A binder for this site on Escherichia coli peptide deformylase has to contend with several kinds of chemistry at once: nonpolar side chains, exposed backbone groups, and loops rich in acidic residues. Substitutions in an 88-residue minibinder were examined against this surface, and each mutant was compared with the running best, initially the starting design. All structures and changes in binding were computed, and none was checked by experiment.

Target sequence: SVLQVLHIPDERLRKVAKPVEEVNAEIQRIVDDMFETMYAEEGIGLAATQVDIHQRIIVIDVSENRDERLVLINPELLEKSGETGIEEGCLSIPEQRALVPRAEKVKIRALDRDGKPFELEADGLLAICIQHEMDHLVGKLFMDYLSPLKQQRIRQKVEKLDRLKARA

Starting binder sequence: GNGELEALARALERADRESVAPSLIAAFRYIERNEVPDSMVERVVRVTFKALSRNPVSALEGVFREYSRSPSPKVRGIARLFLRLTRM

The R46H mutant's engagement with the target was predicted to remain steady. In helix 3 of the binder, R46 had formed a salt bridge with target D123, whereas histidine found no lasting partner. Binder R87 meanwhile gained a salt bridge with target E42. The bridge to D123 thus appeared dispensable or easily offset. The substitution was not kept.

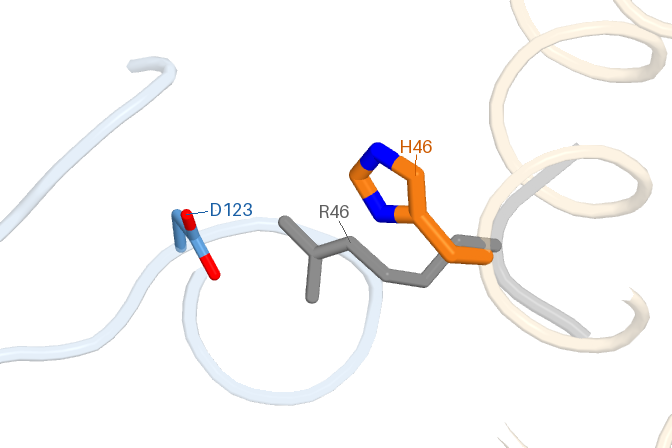
R46H beside target D123, with the old side chain in gray, the new one in orange and the target in blue. In every panel, a dashed line is a polar contact in that particular model; the description keeps to bonds found in a majority of the models.

R87F was classed as affinity-neutral in the predictions and was set aside. In the binder's C-terminal loop, phenylalanine gave up arginine's hydrogen bond to the backbone of target E41, but still lay against target E42 and L91 and kept the main-chain hydrogen bond with target I44. Binder M88 added a main-chain bond with target L91. Much of this position's role apparently did not require a charge.

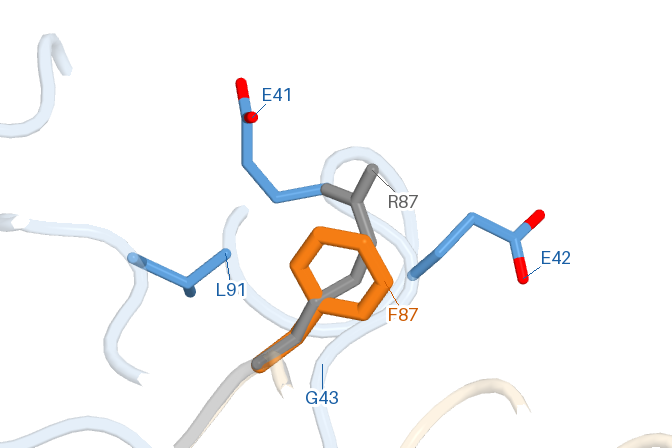
R87F with target E41, E42, G43 and L91.

After L81N, the computed affinity was far lower. In helix 5, leucine had rested against target V62, E64 and L125. Asparagine stayed against E64 and hydrogen-bonded to the V62 backbone, but no longer reached L125, and nearby binder R84 lost its contacts with target E42 and S63. A polar amide probably made a poor replacement for leucine between nonpolar side chains, even with a new hydrogen bond.

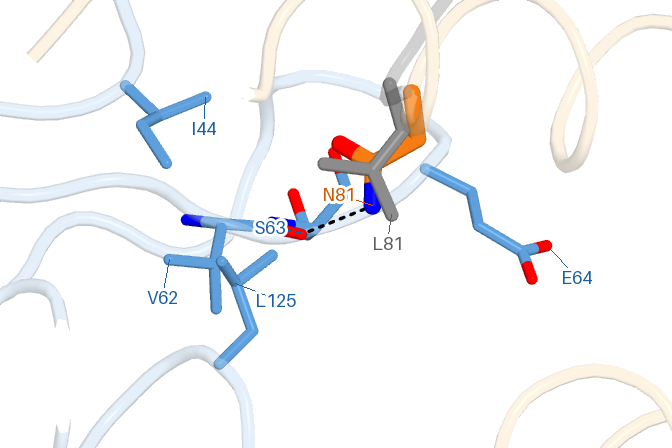
L81N with target I44, V62, S63, E64 and L125.

T86R amounted to a neutral substitution for modelled binding and was not retained. Both residues, at the end of helix 5, formed a main-chain hydrogen bond with target C90 and leaned on target R97. Arginine brought a like charge close to R97 at no evident net cost, perhaps because the backbone interaction mattered more than the side chain.

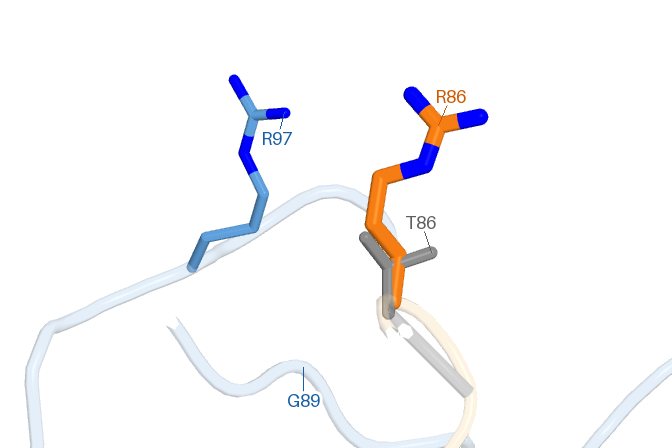
T86R with target G89 and R97.

What G77R produced was weaker predicted binding. Glycine in helix 5 had only grazed target E64, while arginine lay against target E64 and N65 and hydrogen-bonded to the latter. Although contacts also formed elsewhere, the losses included binder L81 against target V62 and the backbone hydrogen bond from binder V57 to target E87. Accommodating the large side chain may have shifted the binder away from more useful interactions.

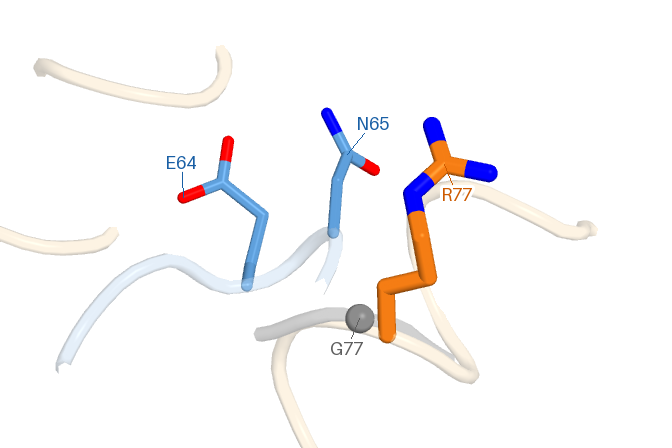
G77R with target E64 and N65.

Once I78K, R84K, T86Q and R87V were made together, the binder was expected to grip the target far more loosely than the running best did. Binder K78 gained a salt bridge with target E64, Q86 hydrogen-bonded to target R97, and V87 preserved the main-chain bond with target I44. However, K84 largely lost arginine's packing against target E42, I44 and R66, along with its bond to the S63 backbone, and binder F49 parted from target I86 and I128. The lost packing may have outweighed the polar gains, but no single substitution could be blamed.

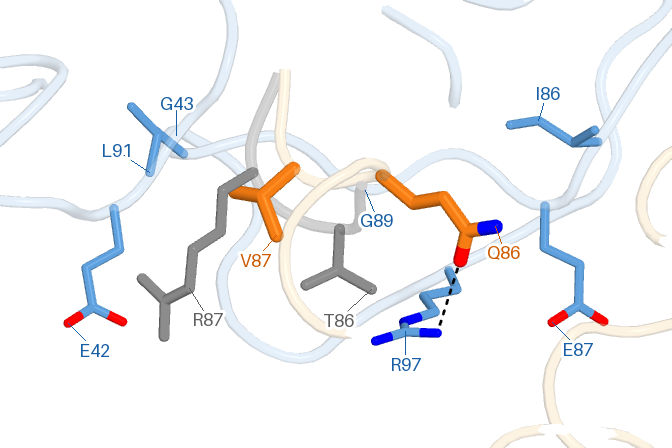
R87V and T86Q with target E42, G43, I86, G89, L91 and R97.

The V45R mutant's engagement with the target was predicted to fade sharply. Valine in helix 3 had made only marginal contact with target E64, and arginine formed a salt bridge with it. At the same time, binder L81 separated from target V62, and binder R84 from target E42 and R66. As with G77R, added bulk near E64 seemed to disturb neighbouring packing despite the complementary charge.

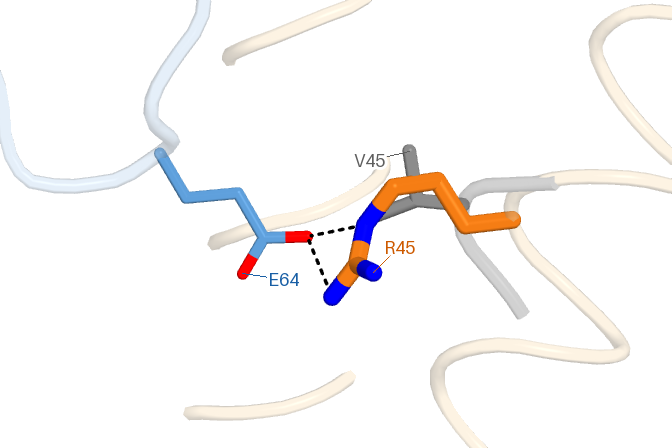
V45R with target E64.

The combination of V41N, R84N, R87F and M88H was predicted to be affinity-reducing. The binder's tail changed register: F87 entered the pocket formerly held by M88, lined by target I44, E88, I128, C129 and H132, while H88 moved against target G43 and L91. Binder N41 hydrogen-bonded to target E64, and N84 exchanged arginine's broader contacts for a hydrogen bond to target E42. Since R87F alone had caused no such shift, its placement evidently depended on the accompanying substitutions, whose individual costs remained unresolved.

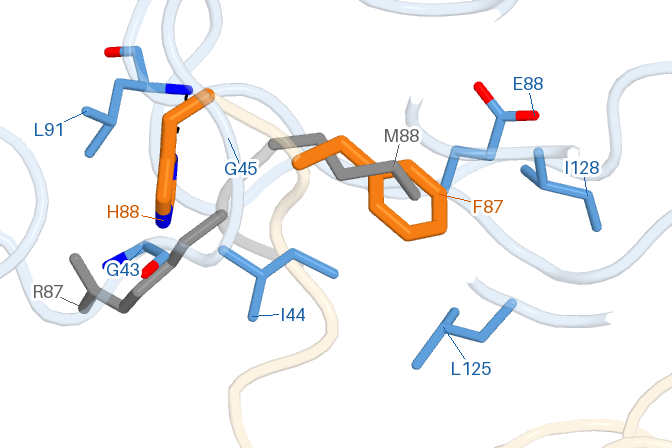
M88H and R87F with target G43, I44, G45, E88, L91, L125 and I128.

After F49N, the predicted affinity was much lower. Phenylalanine had extended from helix 3 onto a nonpolar patch formed by target I86, G124, L125 and I128. The mutant could not be placed reliably on the target, so its contacts were unknown. A small polar side chain was presumably unable to cover this patch favorably.

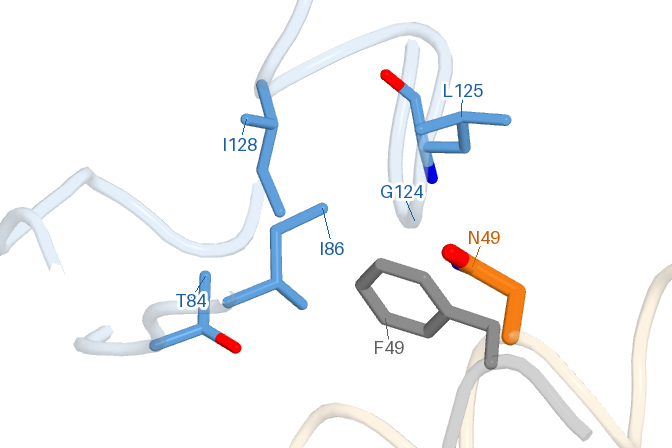
F49N with target T84, I86, G124, L125 and I128.

L85A represented a large upgrade to modelled binding and became the running best. Leucine in helix 5 had touched target I86 and L125, and alanine retained only L125. New hydrogen bonds nevertheless appeared beside it, between the main chains of binder T86 and target G89, and from binder R87 to the backbone of target E42. The smaller side chain plausibly let the helix end and tail settle more comfortably against the target.

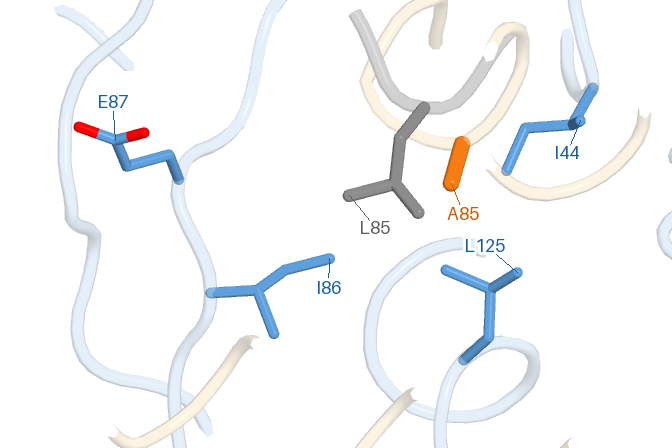
L85A with target I44, I86, E87 and L125.

The binder substitution E42R, made on the L85A background, produced essentially unaltered binding in the predictions. Neither glutamate nor arginine at this helix 3 position held a persistent contact with the target, which probably explained why reversing the charge mattered little. The running best was unchanged.

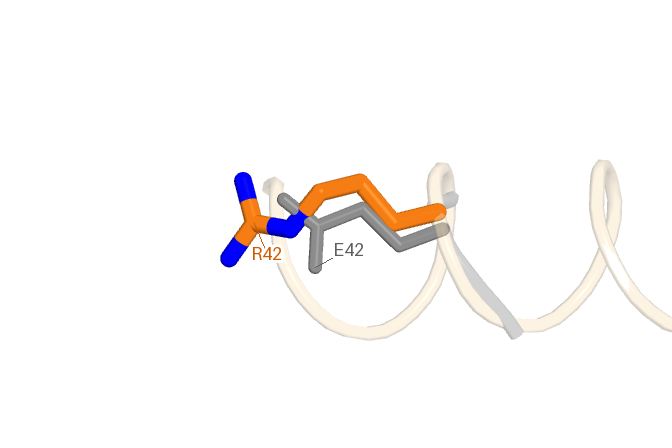
Binder E42R, with no target residue near enough to be drawn.

Once V57Y was made, the binder was expected to hold the target slightly more tightly, and the substitution was carried forward with L85A. Like valine, tyrosine in helix 4 hydrogen-bonded through its backbone to target E87 and lay against target E87 and R97. The ring may have covered these side chains more fully, but the unchanged partners offered no clear explanation.

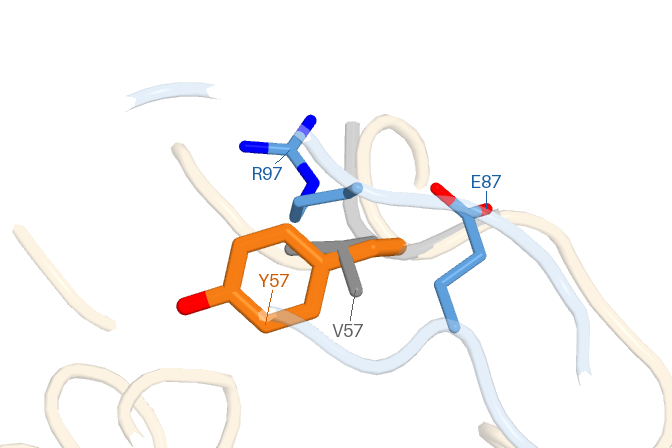
V57Y with target E87 and R97.

The R46Y mutant's modelled engagement with the target held steady, and it was not adopted. Tyrosine gave up the salt bridge with target D123 and only brushed target E104, D123 and G124, while binder K50 gained a salt bridge with E104. Together with R46H, this suggested that arginine was not needed here.

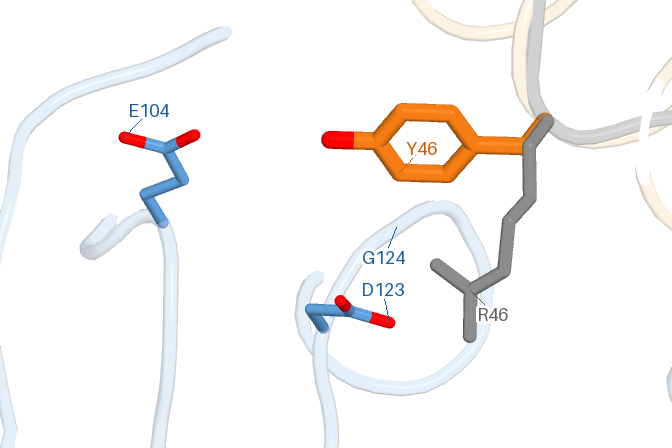
R46Y with target E104, D123 and G124.

The mutant combining F49V, T86P, R87Y and M88N was computed to be affinity-reducing. Binder V49 still met target G124 and L125 but fell short of I86 and I128. In the tail, Y87 retained only the main-chain bond with target I44, and N88 lost methionine's contact with target I128. Binder P86 made main-chain bonds with target G89 and C90. Thinner packing at both the patch and the pocket was a plausible cause, although the substitutions were not tested separately.

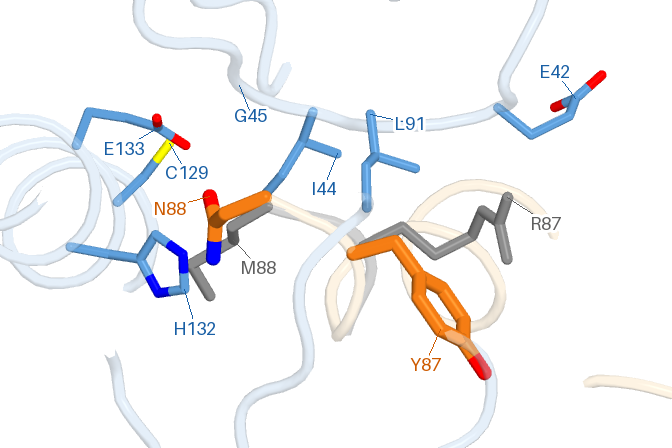
M88N and R87Y with target E42, I44, G45, L91, C129, H132 and E133.

After D38R, E42R, R46Y and F82M were introduced together, the predicted affinity was slightly higher, and all four joined the running best. Binder positions 38 and 42 had lacked stable contacts, but R38 now formed salt bridges with target E64, D67 and E68, and R42 with target E68. Binder Y46 traded the bridge to target D123 for contact with G124, K50 paired with target E104, and position 82 still had no regular partner. Charge complementarity with the acidic loop may have helped. E42R and R46Y had each been neutral alone, however, and the gain could be assigned only to the set.

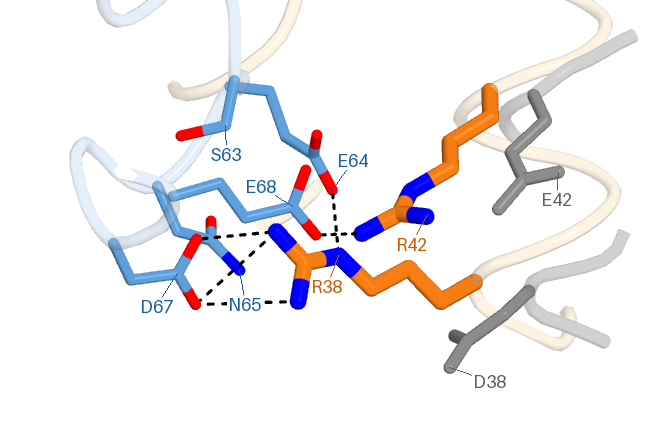
Binder D38R and E42R with target S63, E64, N65, D67 and E68.

M88Y was a neutral substitution for predicted binding and was left out. Tyrosine occupied methionine's pocket among target I44, E88, I128, C129 and H132. Its backbone bonded to target Q50 and L91 in place of G89, and binder R87 lost a salt bridge with target E41. The pocket appeared to accept an aromatic ring without rewarding it.

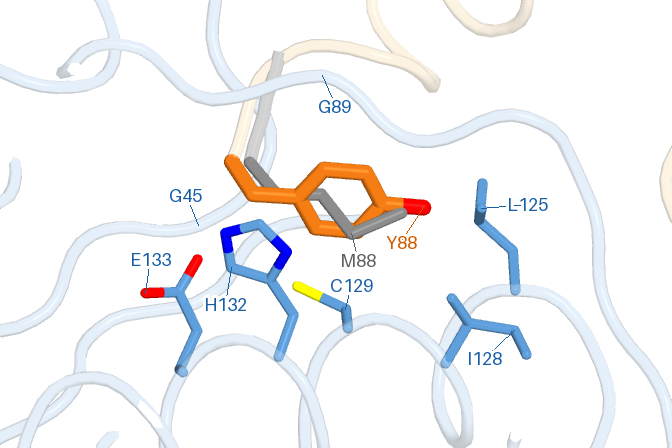
M88Y with target G45, G89, L125, I128, C129, H132 and E133.

What F49L produced was little change in computed binding, so phenylalanine stayed. Leucine kept the contact with target L125 but not those with I86, G124 and I128, while binder L81 regained contact with L125. Set against F49N, this suggested that nonpolar character mattered more than the ring itself. It also cautioned against blaming the lost contacts of F49V for the earlier combined mutant's decline.

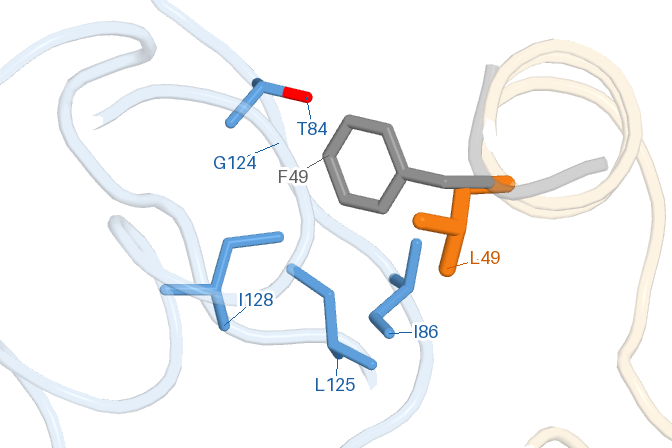
F49L with target T84, I86, G124, L125 and I128.

With M88W in place, the binder was expected to grip the target about as tightly as the running best did, and methionine was retained. Tryptophan kept the pocket contacts and extended to target I86, G89 and L125. Its backbone bonded to target Q50 and L91, while the main-chain bonds from binder positions 86 and 88 to target G89 disappeared. The wider packing may have been offset by this rearrangement.

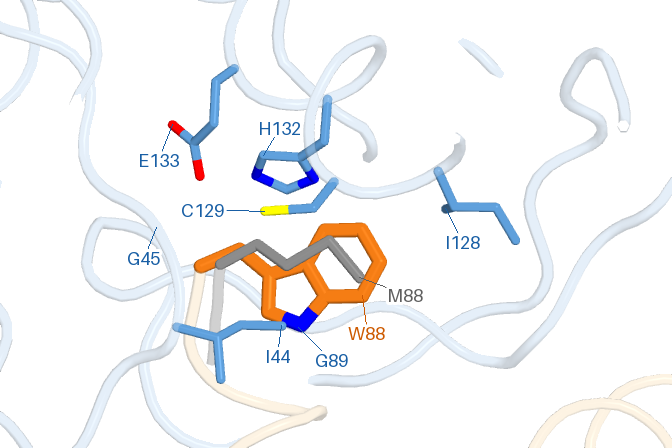
M88W with target I44, G45, G89, I128, C129, H132 and E133.

The best design overall carried D38R, E42R, R46Y, V57Y, F82M and L85A. It was predicted to bind far better than the starting design, and its interface was modelled with confidence.

Final binder sequence: GNGELEALARALERADRESVAPSLIAAFRYIERNEVPRSMVRRVVYVTFKALSRNPYSALEGVFREYSRSPSPKVRGIARLMLRATRM

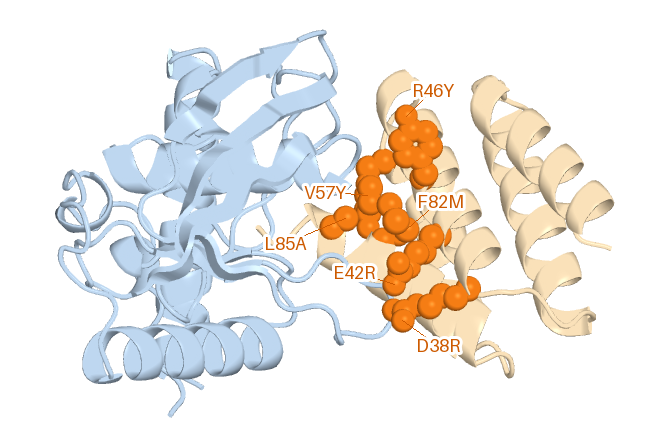
The whole final complex, with the target in pale blue, the binder in pale orange and the side chains that differ from the start as orange spheres.

Taken together, the predictions favored a binder with closely fitted nonpolar packing and a tail that paired with the target's backbone. They favored phenylalanine or leucine at binder position 49 over the patch around target L125, and leucine at 81 beside target V62. Alanine in place of leucine at 85 gave the largest predicted gain. At binder position 88, methionine, tyrosine and tryptophan served comparably in the pocket by target I128, C129 and H132. Positions 86 and 87 supplied main-chain hydrogen bonds and tolerated the single substitutions tried. Binder R84 made broad contacts, although its importance was never isolated.

Around this core, the predictions slightly favored tyrosine at binder position 57 and a set of substitutions that included arginines at 38 and 42, facing target E64, D67 and E68. They disfavored asparagine at binder positions 49 and 81, and both combinations that rewrote several tail residues or their helical neighbours together with position 88, as well as the combination that left it intact but replaced I78, R84, T86 and R87. They also disfavored arginine at 45 or 77, where new contacts with the target's acidic loop came at the expense of existing packing.